Exposed helices pose a chemical problem for a binder: their nonpolar side chains lie among charged and polar ones that are already well served by water. The target here is a bilaterian hemerythrin, and the site is a largely helical surface where aromatic rings and threonines mix with acids and lysines. The binder is a 118-residue nanobody. Residues are numbered sequentially along each chain, not by an antibody convention.

Target sequence: MGKHAIPEPYKWNDSFQVFYDSIDKQHQGLFDGVFAVEKAPGDGGKLAALVKIVGDHFSAEEAMMTAKNYPAFSDHKAKHDEFLGTIKGLSAPVDGKTVDFAKDWLVNHIKEIDFGYKGKL

Starting nanobody: QVQLVETGGGLVQPGGSLKLSCAASGSLFRFFRAGWYRQAPGKQRELVATMGANGKTHSEDSVKGRFTISRDNAKNTVYLQMNSLKPEDTAVYYCNAQGIANGSDQYWGQGTQVTVSS

The two are predicted to dock like this:
């Protein structure tokens, strides 16, 4: 598990702010998507929706990085590709420990990796 | 809380082959990067090969083309197929796993001895 506390209830709050309106809204959607899977772990539709919104968010974030030639883009994308590839392999029902890992990944990715691009995109 | 147990080490002649196995505990293995490291006497532990949670692999130049890392998520097991073994490959081989979230702990096995002797 990573170093940052997982909020309870699992919901985006201002401590996750990166100060780009589109990215902050997308991050809120990711928290909601993970929470929806937690509340209905047998629902393959909610899992598929989460995979889609994660993929769409990573593409949008990566496009902002490439447009600015962000120096850490390649390392950042590698973390995106790894997580996305992993969750594409999941099937419903999604067990609680798998949900906990997704929660932990998202919290620590935002605070340890995404915070690096504040003011630079 | 991941426990790792390596097997498959032993004595082999130069040019021979061995396949190492690393059995991992826990239902969370698909969220772990896995790797093989080795340590020869009097030397620092060095990376041999890694596999990301998404299946992407890397092998160090000294073993590239000879060693292949693979994983079976259904069995929670990571393998290292070692071909064309050389005396320089003699070492204790360690399995490593780390969760993909930033700041995740690393877990290590106890190691298995590989000895390549002419």

All structures here are computed, and every statement about binding comes from calculation, not experiment.

In the starting model, the binder's CDR1 loop sets Leu28, Phe31 and Phe32 against the target's Phe101, while its Arg33 and the CDR2 residues Ala53 and Asn54 meet the target's Glu82. CDR3 extends from Glu82 past Trp105 to Ile113 of the target. Each design is a mutation of the current lead, initially this starting nanobody.

## Design 1: A53S

The A53S variant is predicted to show binding on par with the current lead. The binder's Ala53 rests against the target's Glu82 and hydrogen-bonds to it through the backbone. Serine gives up these contacts and forms a hydrogen bond with the target's Thr86, apparently an even trade. Alanine stays.

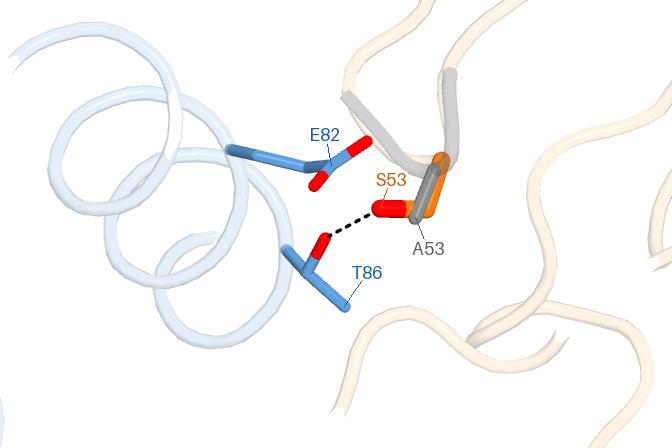
A53S beside the target's Glu82 and Thr86, with the old side chain in gray, the new one in orange and target residues in blue. Only one of the repeated predictions is pictured each time, with dashes for its possible hydrogen bonds; the description keeps to bonds found in a majority of the models.

## Design 2: R33Q

Interface score for R33Q against the target: likely far worse than that of the current lead. The binder's Arg33 forms a salt bridge with the target's Glu82, despite lying near the like charge of the target's Lys79. Glutamine is shorter and neutral, and the variant cannot be placed reliably on the target. The ion pair seems to be worth much more than the nearby repulsion costs.

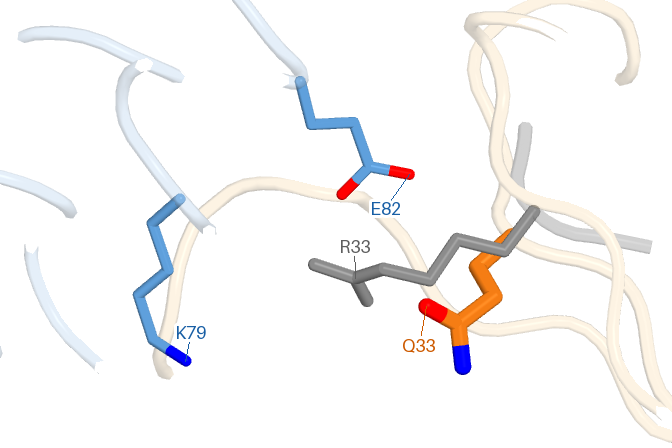
R33Q with the target's Lys79 and Glu82.

## Design 3: R30Q

Given R30Q, the variant is expected to roughly equal the current lead in binding the target. The binder's Arg30 only grazes the target's Thr86, Gly89 and Leu90, and glutamine still brushes Thr86 and Leu90. With no salt bridge to lose, this arginine's charge appears dispensable, but the mutation offers no gain and is set aside.

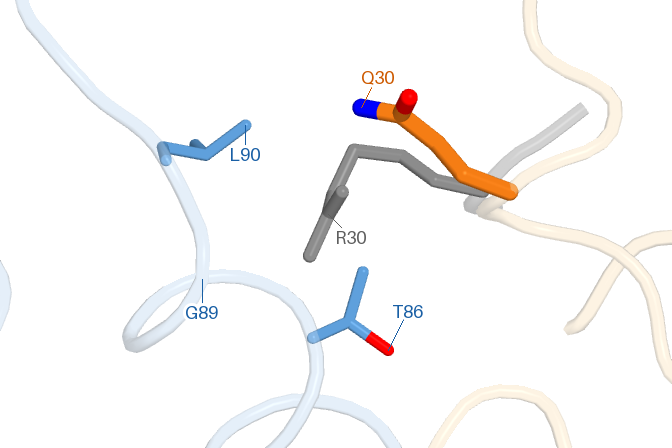
R30Q with the target's Thr86, Gly89 and Leu90.

## Design 4: S104D

The S104D variant is predicted to bind more weakly than the current lead. The binder's Ser104, in CDR3, lightly touches the target's Met1 and Gly2, whereas aspartate finds no lasting partner. The binder's Ala101 also loses its packing against the target's Asp104. The new charge may shift the loop, costing a contact away from the mutation itself.

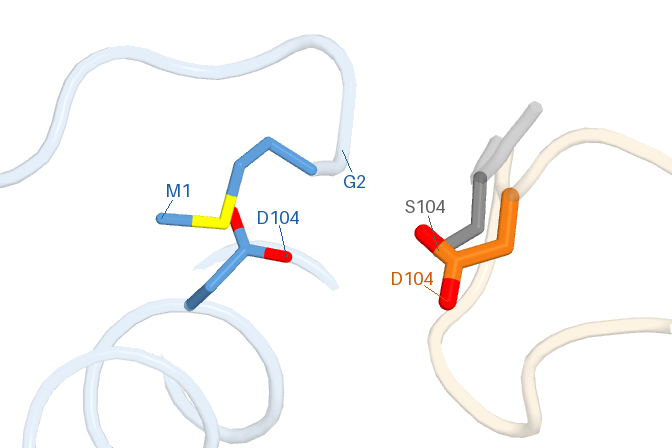
The binder's S104D with the target's Met1, Gly2 and Asp104.

## Design 5: F31H

Interface score for F31H: likely far below that of the current lead. The binder's Phe31 lies against the target's Thr86, Thr98 and Phe101, whose methyl groups and ring offer a nonpolar surface. With histidine, no dependable binding pose emerges. Aromaticity alone is evidently insufficient, probably because the smaller, more polar imidazole covers this patch poorly.

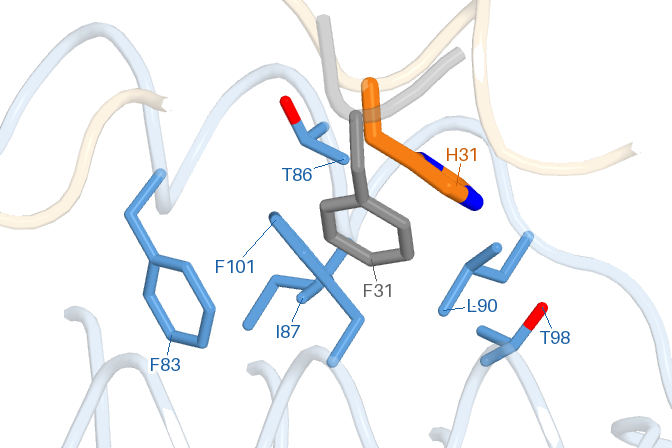
F31H among the target's Phe83, Thr86, Ile87, Leu90, Thr98 and Phe101.

## Design 6: F32D

Given F32D, the variant is expected to fall far short of the current lead in binding. The binder's Phe32 packs against the target's Phe101. Aspartate replaces that ring with a small, strongly hydrated carboxylate, and the complex no longer has a trustworthy model. Lost nonpolar packing is a plausible cause, perhaps compounded by the charge.

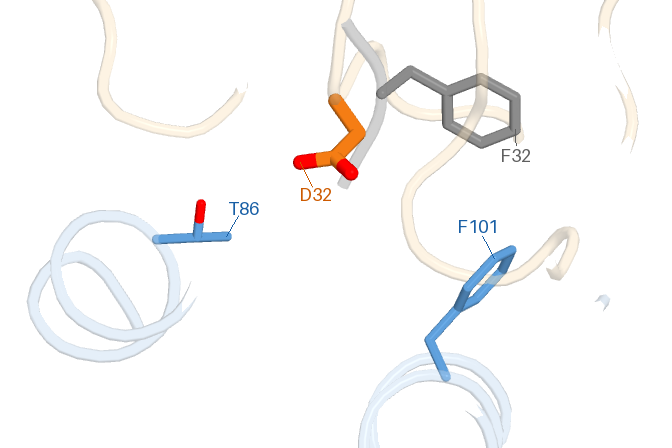
F32D, overlaid on the earlier design's pose, with the target's Thr86 and Phe101.

## Design 7: R33Y

The R33Y variant is predicted to show much weaker binding than the current lead. Tyrosine offers bulk and a hydroxyl, but cannot reproduce the salt bridge from the binder's Arg33 to the target's Glu82. Its placement on the target is uncertain. As with glutamine, the ability to hydrogen-bond does not seem to replace a positive charge.

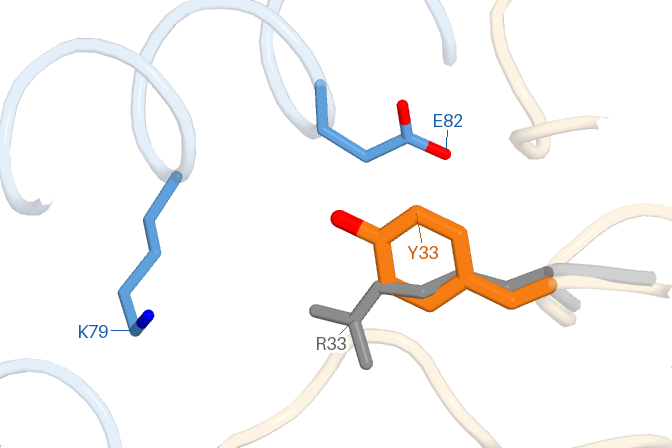
R33Y with the target's Lys79 and Glu82.

## Design 8: F32G

Interface score for F32G: likely much worse than the current lead's. Glycine removes the binder ring that meets the target's Phe101, and no convincing pose remains. Since no charge is added this time, the missing ring is the simplest explanation for both results at this position. It may also help hold CDR1 in shape.

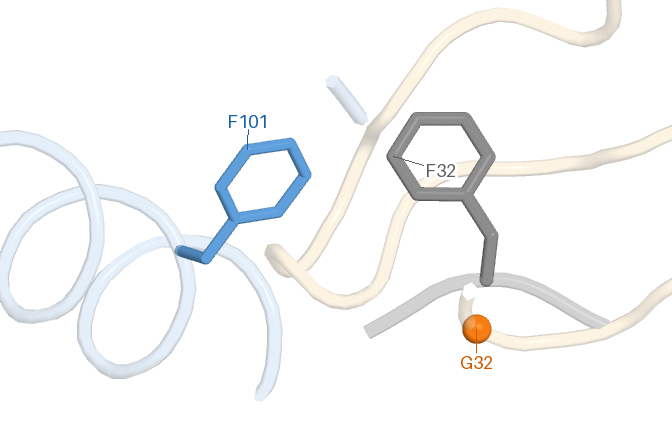
F32G, superimposed on the earlier design's pose, with the target's Phe101.

## Design 9: R33W

Given R33W, the variant is expected to bind far less well than the current lead. Tryptophan puts a broad, neutral ring where the binder's Arg33 pairs with the target's Glu82, and the model settles on no reliable arrangement. Amide, phenol and indole all fare badly here, which points to a need for arginine's charge and reach. Arg33 stays.

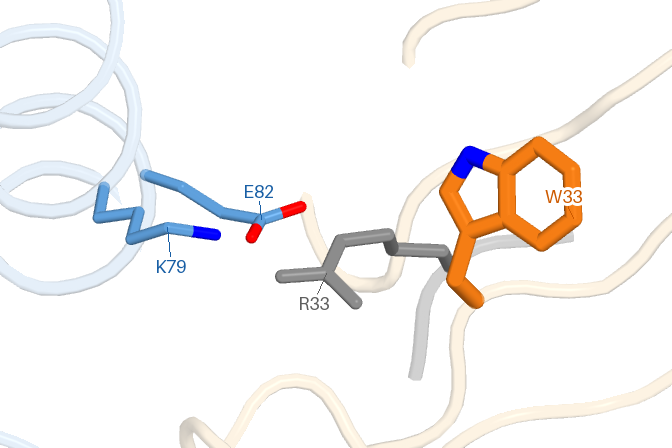
R33W with the target's Lys79 and Glu82.

## Design 10: F31W

The F31W variant is predicted to bind about as well as the current lead. Tryptophan keeps the contacts of the binder's Phe31 with the target's Thr86, Thr98 and Phe101, and extends to Phe83, Ile87 and Leu90. The patch appears to accept a larger hydrophobic ring, though the contacts do not explain why wider coverage brings no gain. Phenylalanine is retained.

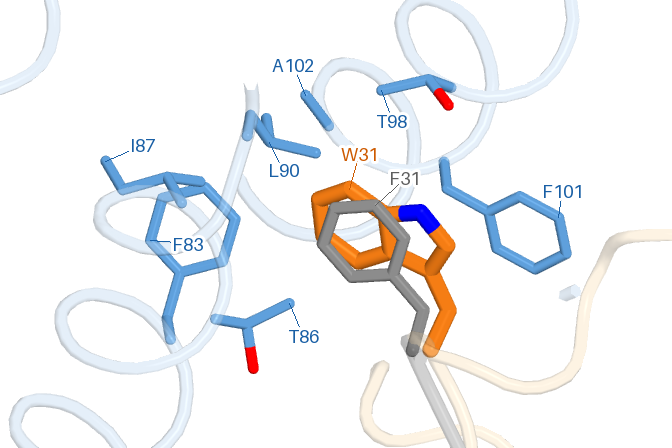
F31W among the target's Phe83, Thr86, Ile87, Leu90, Thr98, Phe101 and Ala102.

## Design 11: N54Q

Interface score for N54Q: likely worse than that of the current lead. The binder's Asn54 rests on the target's Glu82. Glutamine keeps this contact, reaches the target's Gly85 and hydrogen-bonds to the backbone of Asp81, while the binder's Leu28 gains packing on the target's Thr98. However, the binder's Ala53 loses both its packing and its backbone hydrogen bond with Glu82. The longer side chain may nudge CDR2 out of its close fit.

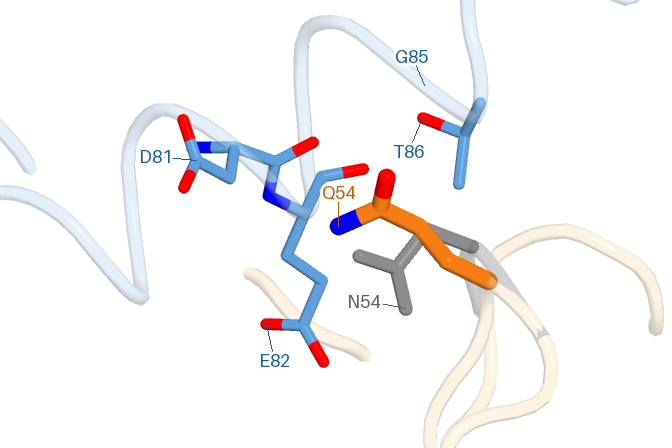
N54Q with the target's Asp81, Glu82, Gly85 and Thr86.

## Design 12: S27Y

Given S27Y, the variant is expected to trail the current lead by a wide margin in binding. The binder's Ser27 only skims the target's Asp95 and Lys97, yet with tyrosine the nanobody has no credible placement. Such light contacts do not account for the loss. The large ring might crowd this edge of the site or reshape CDR1.

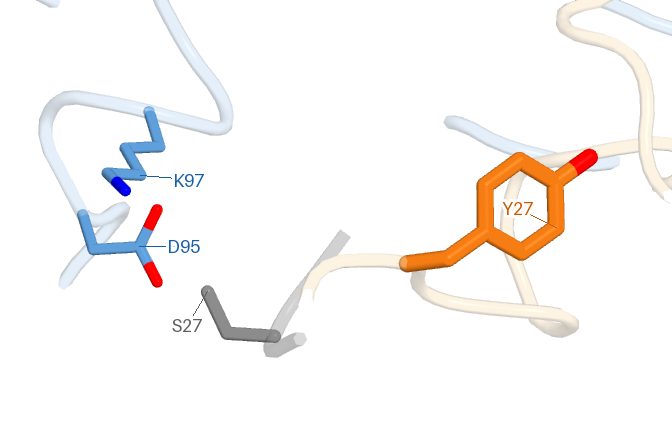
S27Y, laid over the earlier design's pose, with the target's Asp95 and Lys97.

## Design 13: A53N

The A53N variant is predicted to show far weaker binding than the current lead. The binder's Ala53 sits close enough to the target's Glu82 to hydrogen-bond through its backbone, and with asparagine the pose becomes unreliable. Since serine is tolerated, size is a likelier obstacle than polarity.

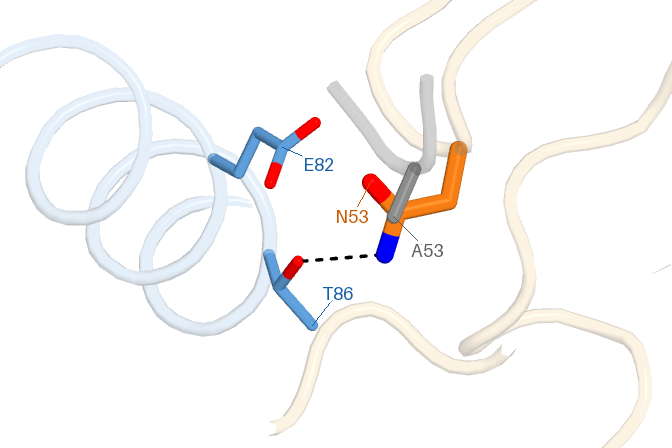
A53N with the target's Glu82 and Thr86.

## Design 14: R30K

Interface score for R30K: likely about equal to that of the current lead. Lysine keeps the charge of the binder's Arg30 but brushes only the target's Leu90, losing the faint contacts with Thr86 and Gly89. Together with the glutamine result, this suggests a peripheral position that accepts various long polar side chains. Arginine remains.

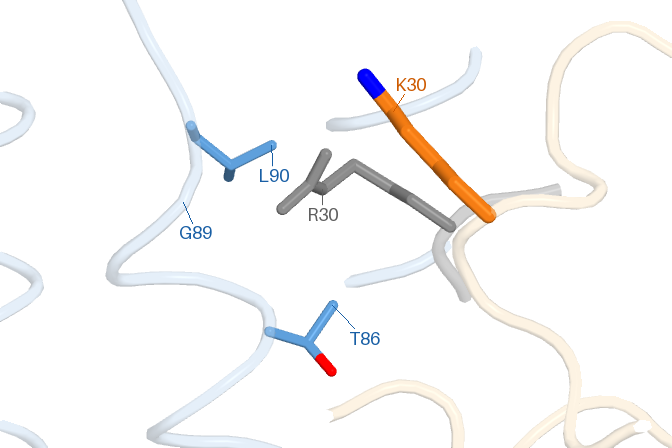
R30K with the target's Thr86, Gly89 and Leu90.

## Design 15: G52S

Given G52S, the variant is expected to match the current lead in binding. Glycine and serine at this binder position both make only marginal contact with the target's Glu82. Nearby, the binder's Asn54 gains a hydrogen bond to the backbone of the target's Asp81. An exposed bond like this competes with water and may add little, and the mutation is not kept.

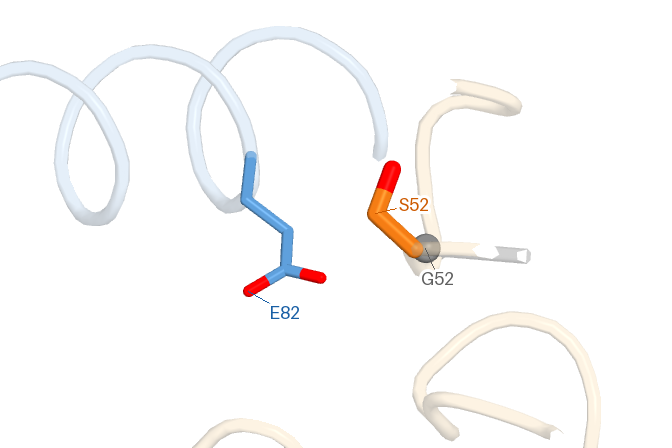
G52S with the target's Glu82.

## Design 16: F31D

The F31D variant is predicted to bind much more weakly than the current lead. Aspartate brings a charge to the spot where the binder's Phe31 covers the target's Thr86, Thr98 and Phe101, and no well-defined pose results. Taken with histidine and tryptophan, this implies that the position needs a large hydrophobic side chain.

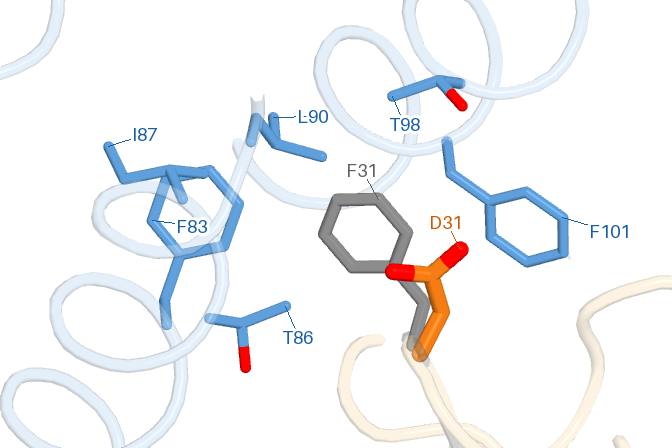
F31D, overlaid on the earlier design's pose, with the target's Phe83, Thr86, Ile87, Leu90, Thr98 and Phe101.

## Design 17: N54D

Interface score for N54D: likely level with that of the current lead. Like the binder's Asn54, aspartate packs against the target's Glu82, now with like charges close together, and it also reaches the target's Gly85. The binder's Ala53 loses its packing on Glu82 but, unlike in N54Q, keeps its backbone hydrogen bond. Length seems to matter more than charge here. Asparagine stays.

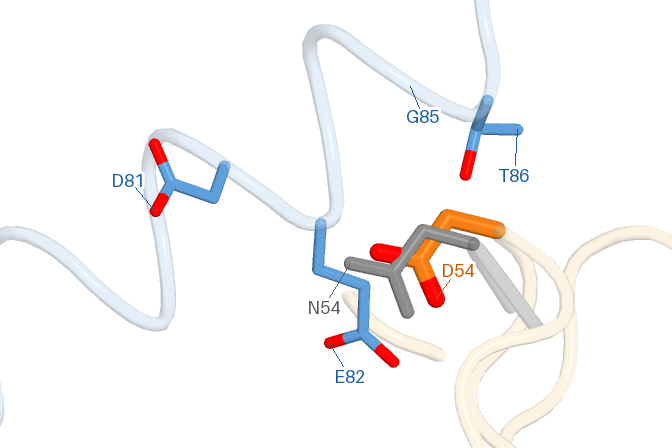
N54D with the target's Asp81, Glu82, Gly85 and Thr86.

## Design 18: G99N

Given G99N, the variant is expected to surpass the current lead in binding the target. The binder's Gly99 has no consistent target contact, and asparagine only grazes the target's Phe101. The larger changes lie elsewhere: the binder's Ala101 now packs against Phe101 and forms a backbone hydrogen bond with the target's Asn108.

The binder's Ile100 loses contact with the target's Phe83. The binder's Arg33 no longer packs on the target's Glu82 or lies close to Lys79, but keeps its salt bridge. Replacing a flexible glycine may settle CDR3 into a more favorable shape. G99N is carried forward as the current lead.

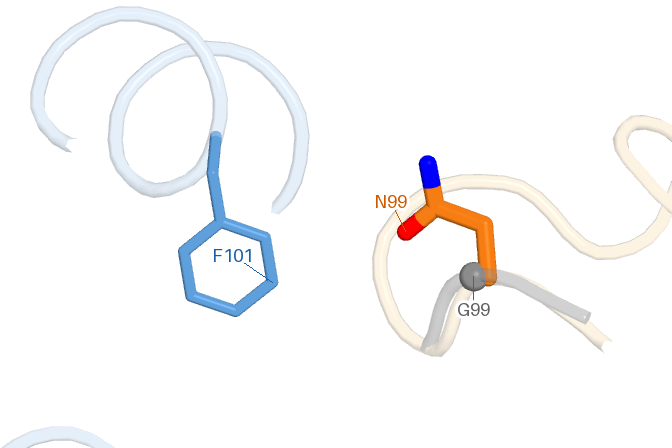
G99N with the target's Phe101.

## Design 19: G103D

The G103D variant is predicted to show stronger binding than the current lead, which carries G99N. The binder's Gly103 has no stable partner on the target, while aspartate lightly touches the target's Lys79. The binder's Arg33 again lies near that lysine. The carboxylate may offset this cluster of positive charge, or losing another glycine may restrain CDR3. No new salt bridge appears, so both explanations are tentative. The mutation is kept.

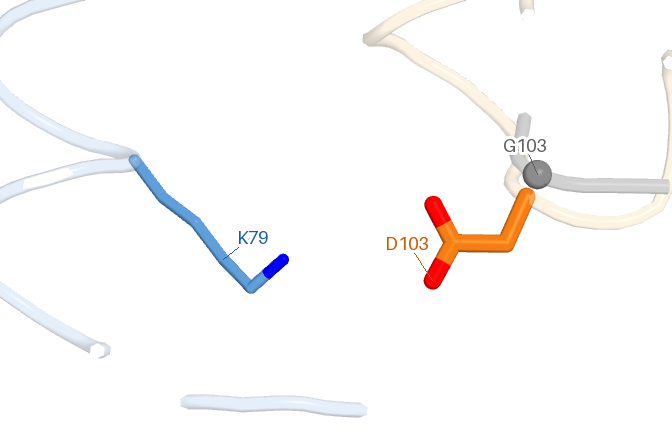
G103D with the target's Lys79.

## What the predictions favor

The best design overall is G99N+G103D, predicted to bind far better than the starting nanobody, although its modelled interface is only moderately confident.

Final sequence: QVQLVETGGGLVQPGGSLKLSCAASGSLFRFFRAGWYRQAPGKQRELVATMGANGKTHSEDSVKGRFTISRDNAKNTVYLQMNSLKPEDTAVYYCNAQNIANDSDQYWGQGTQVTVSS

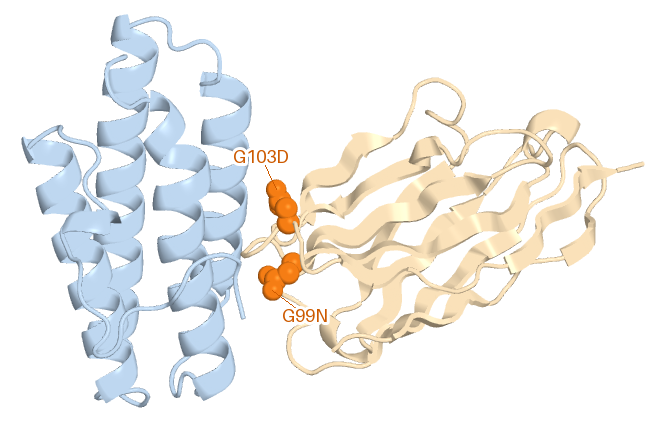
The whole final complex, with the target in pale blue, the binder in pale orange and the side chains that differ from the start as orange spheres.

The predictions favor a binder that covers the nonpolar patch around the target's Phe101 and pairs a positive charge with the target's Glu82. Binder position 31 needs a large hydrophobic ring, phenylalanine or tryptophan, and position 33 does best with arginine. Phe32 is also worth keeping, although it is not among the final model's direct contacts, which would fit a role in supporting the loop.

Beside the target's Glu82, the binder's CDR2 favors compact residues: alanine or serine at 53, and asparagine or aspartate at 54. At the rim, binder position 30 accepts arginine, lysine or glutamine, while Ser27, which hydrogen-bonds to the target's Lys97 in the final model, is best left small. In CDR3, the predictions favor asparagine at 99 and aspartate at 103, with the binder's Ile100 and Ala101 lying against the target's Phe101 and Ala101 hydrogen-bonding through its backbone to the target's Asn108.

The changes to avoid in the binder are small or polar replacements for Phe31 and Phe32, neutral replacements for Arg33, added bulk at 27, 53 or 54, and aspartate at 104.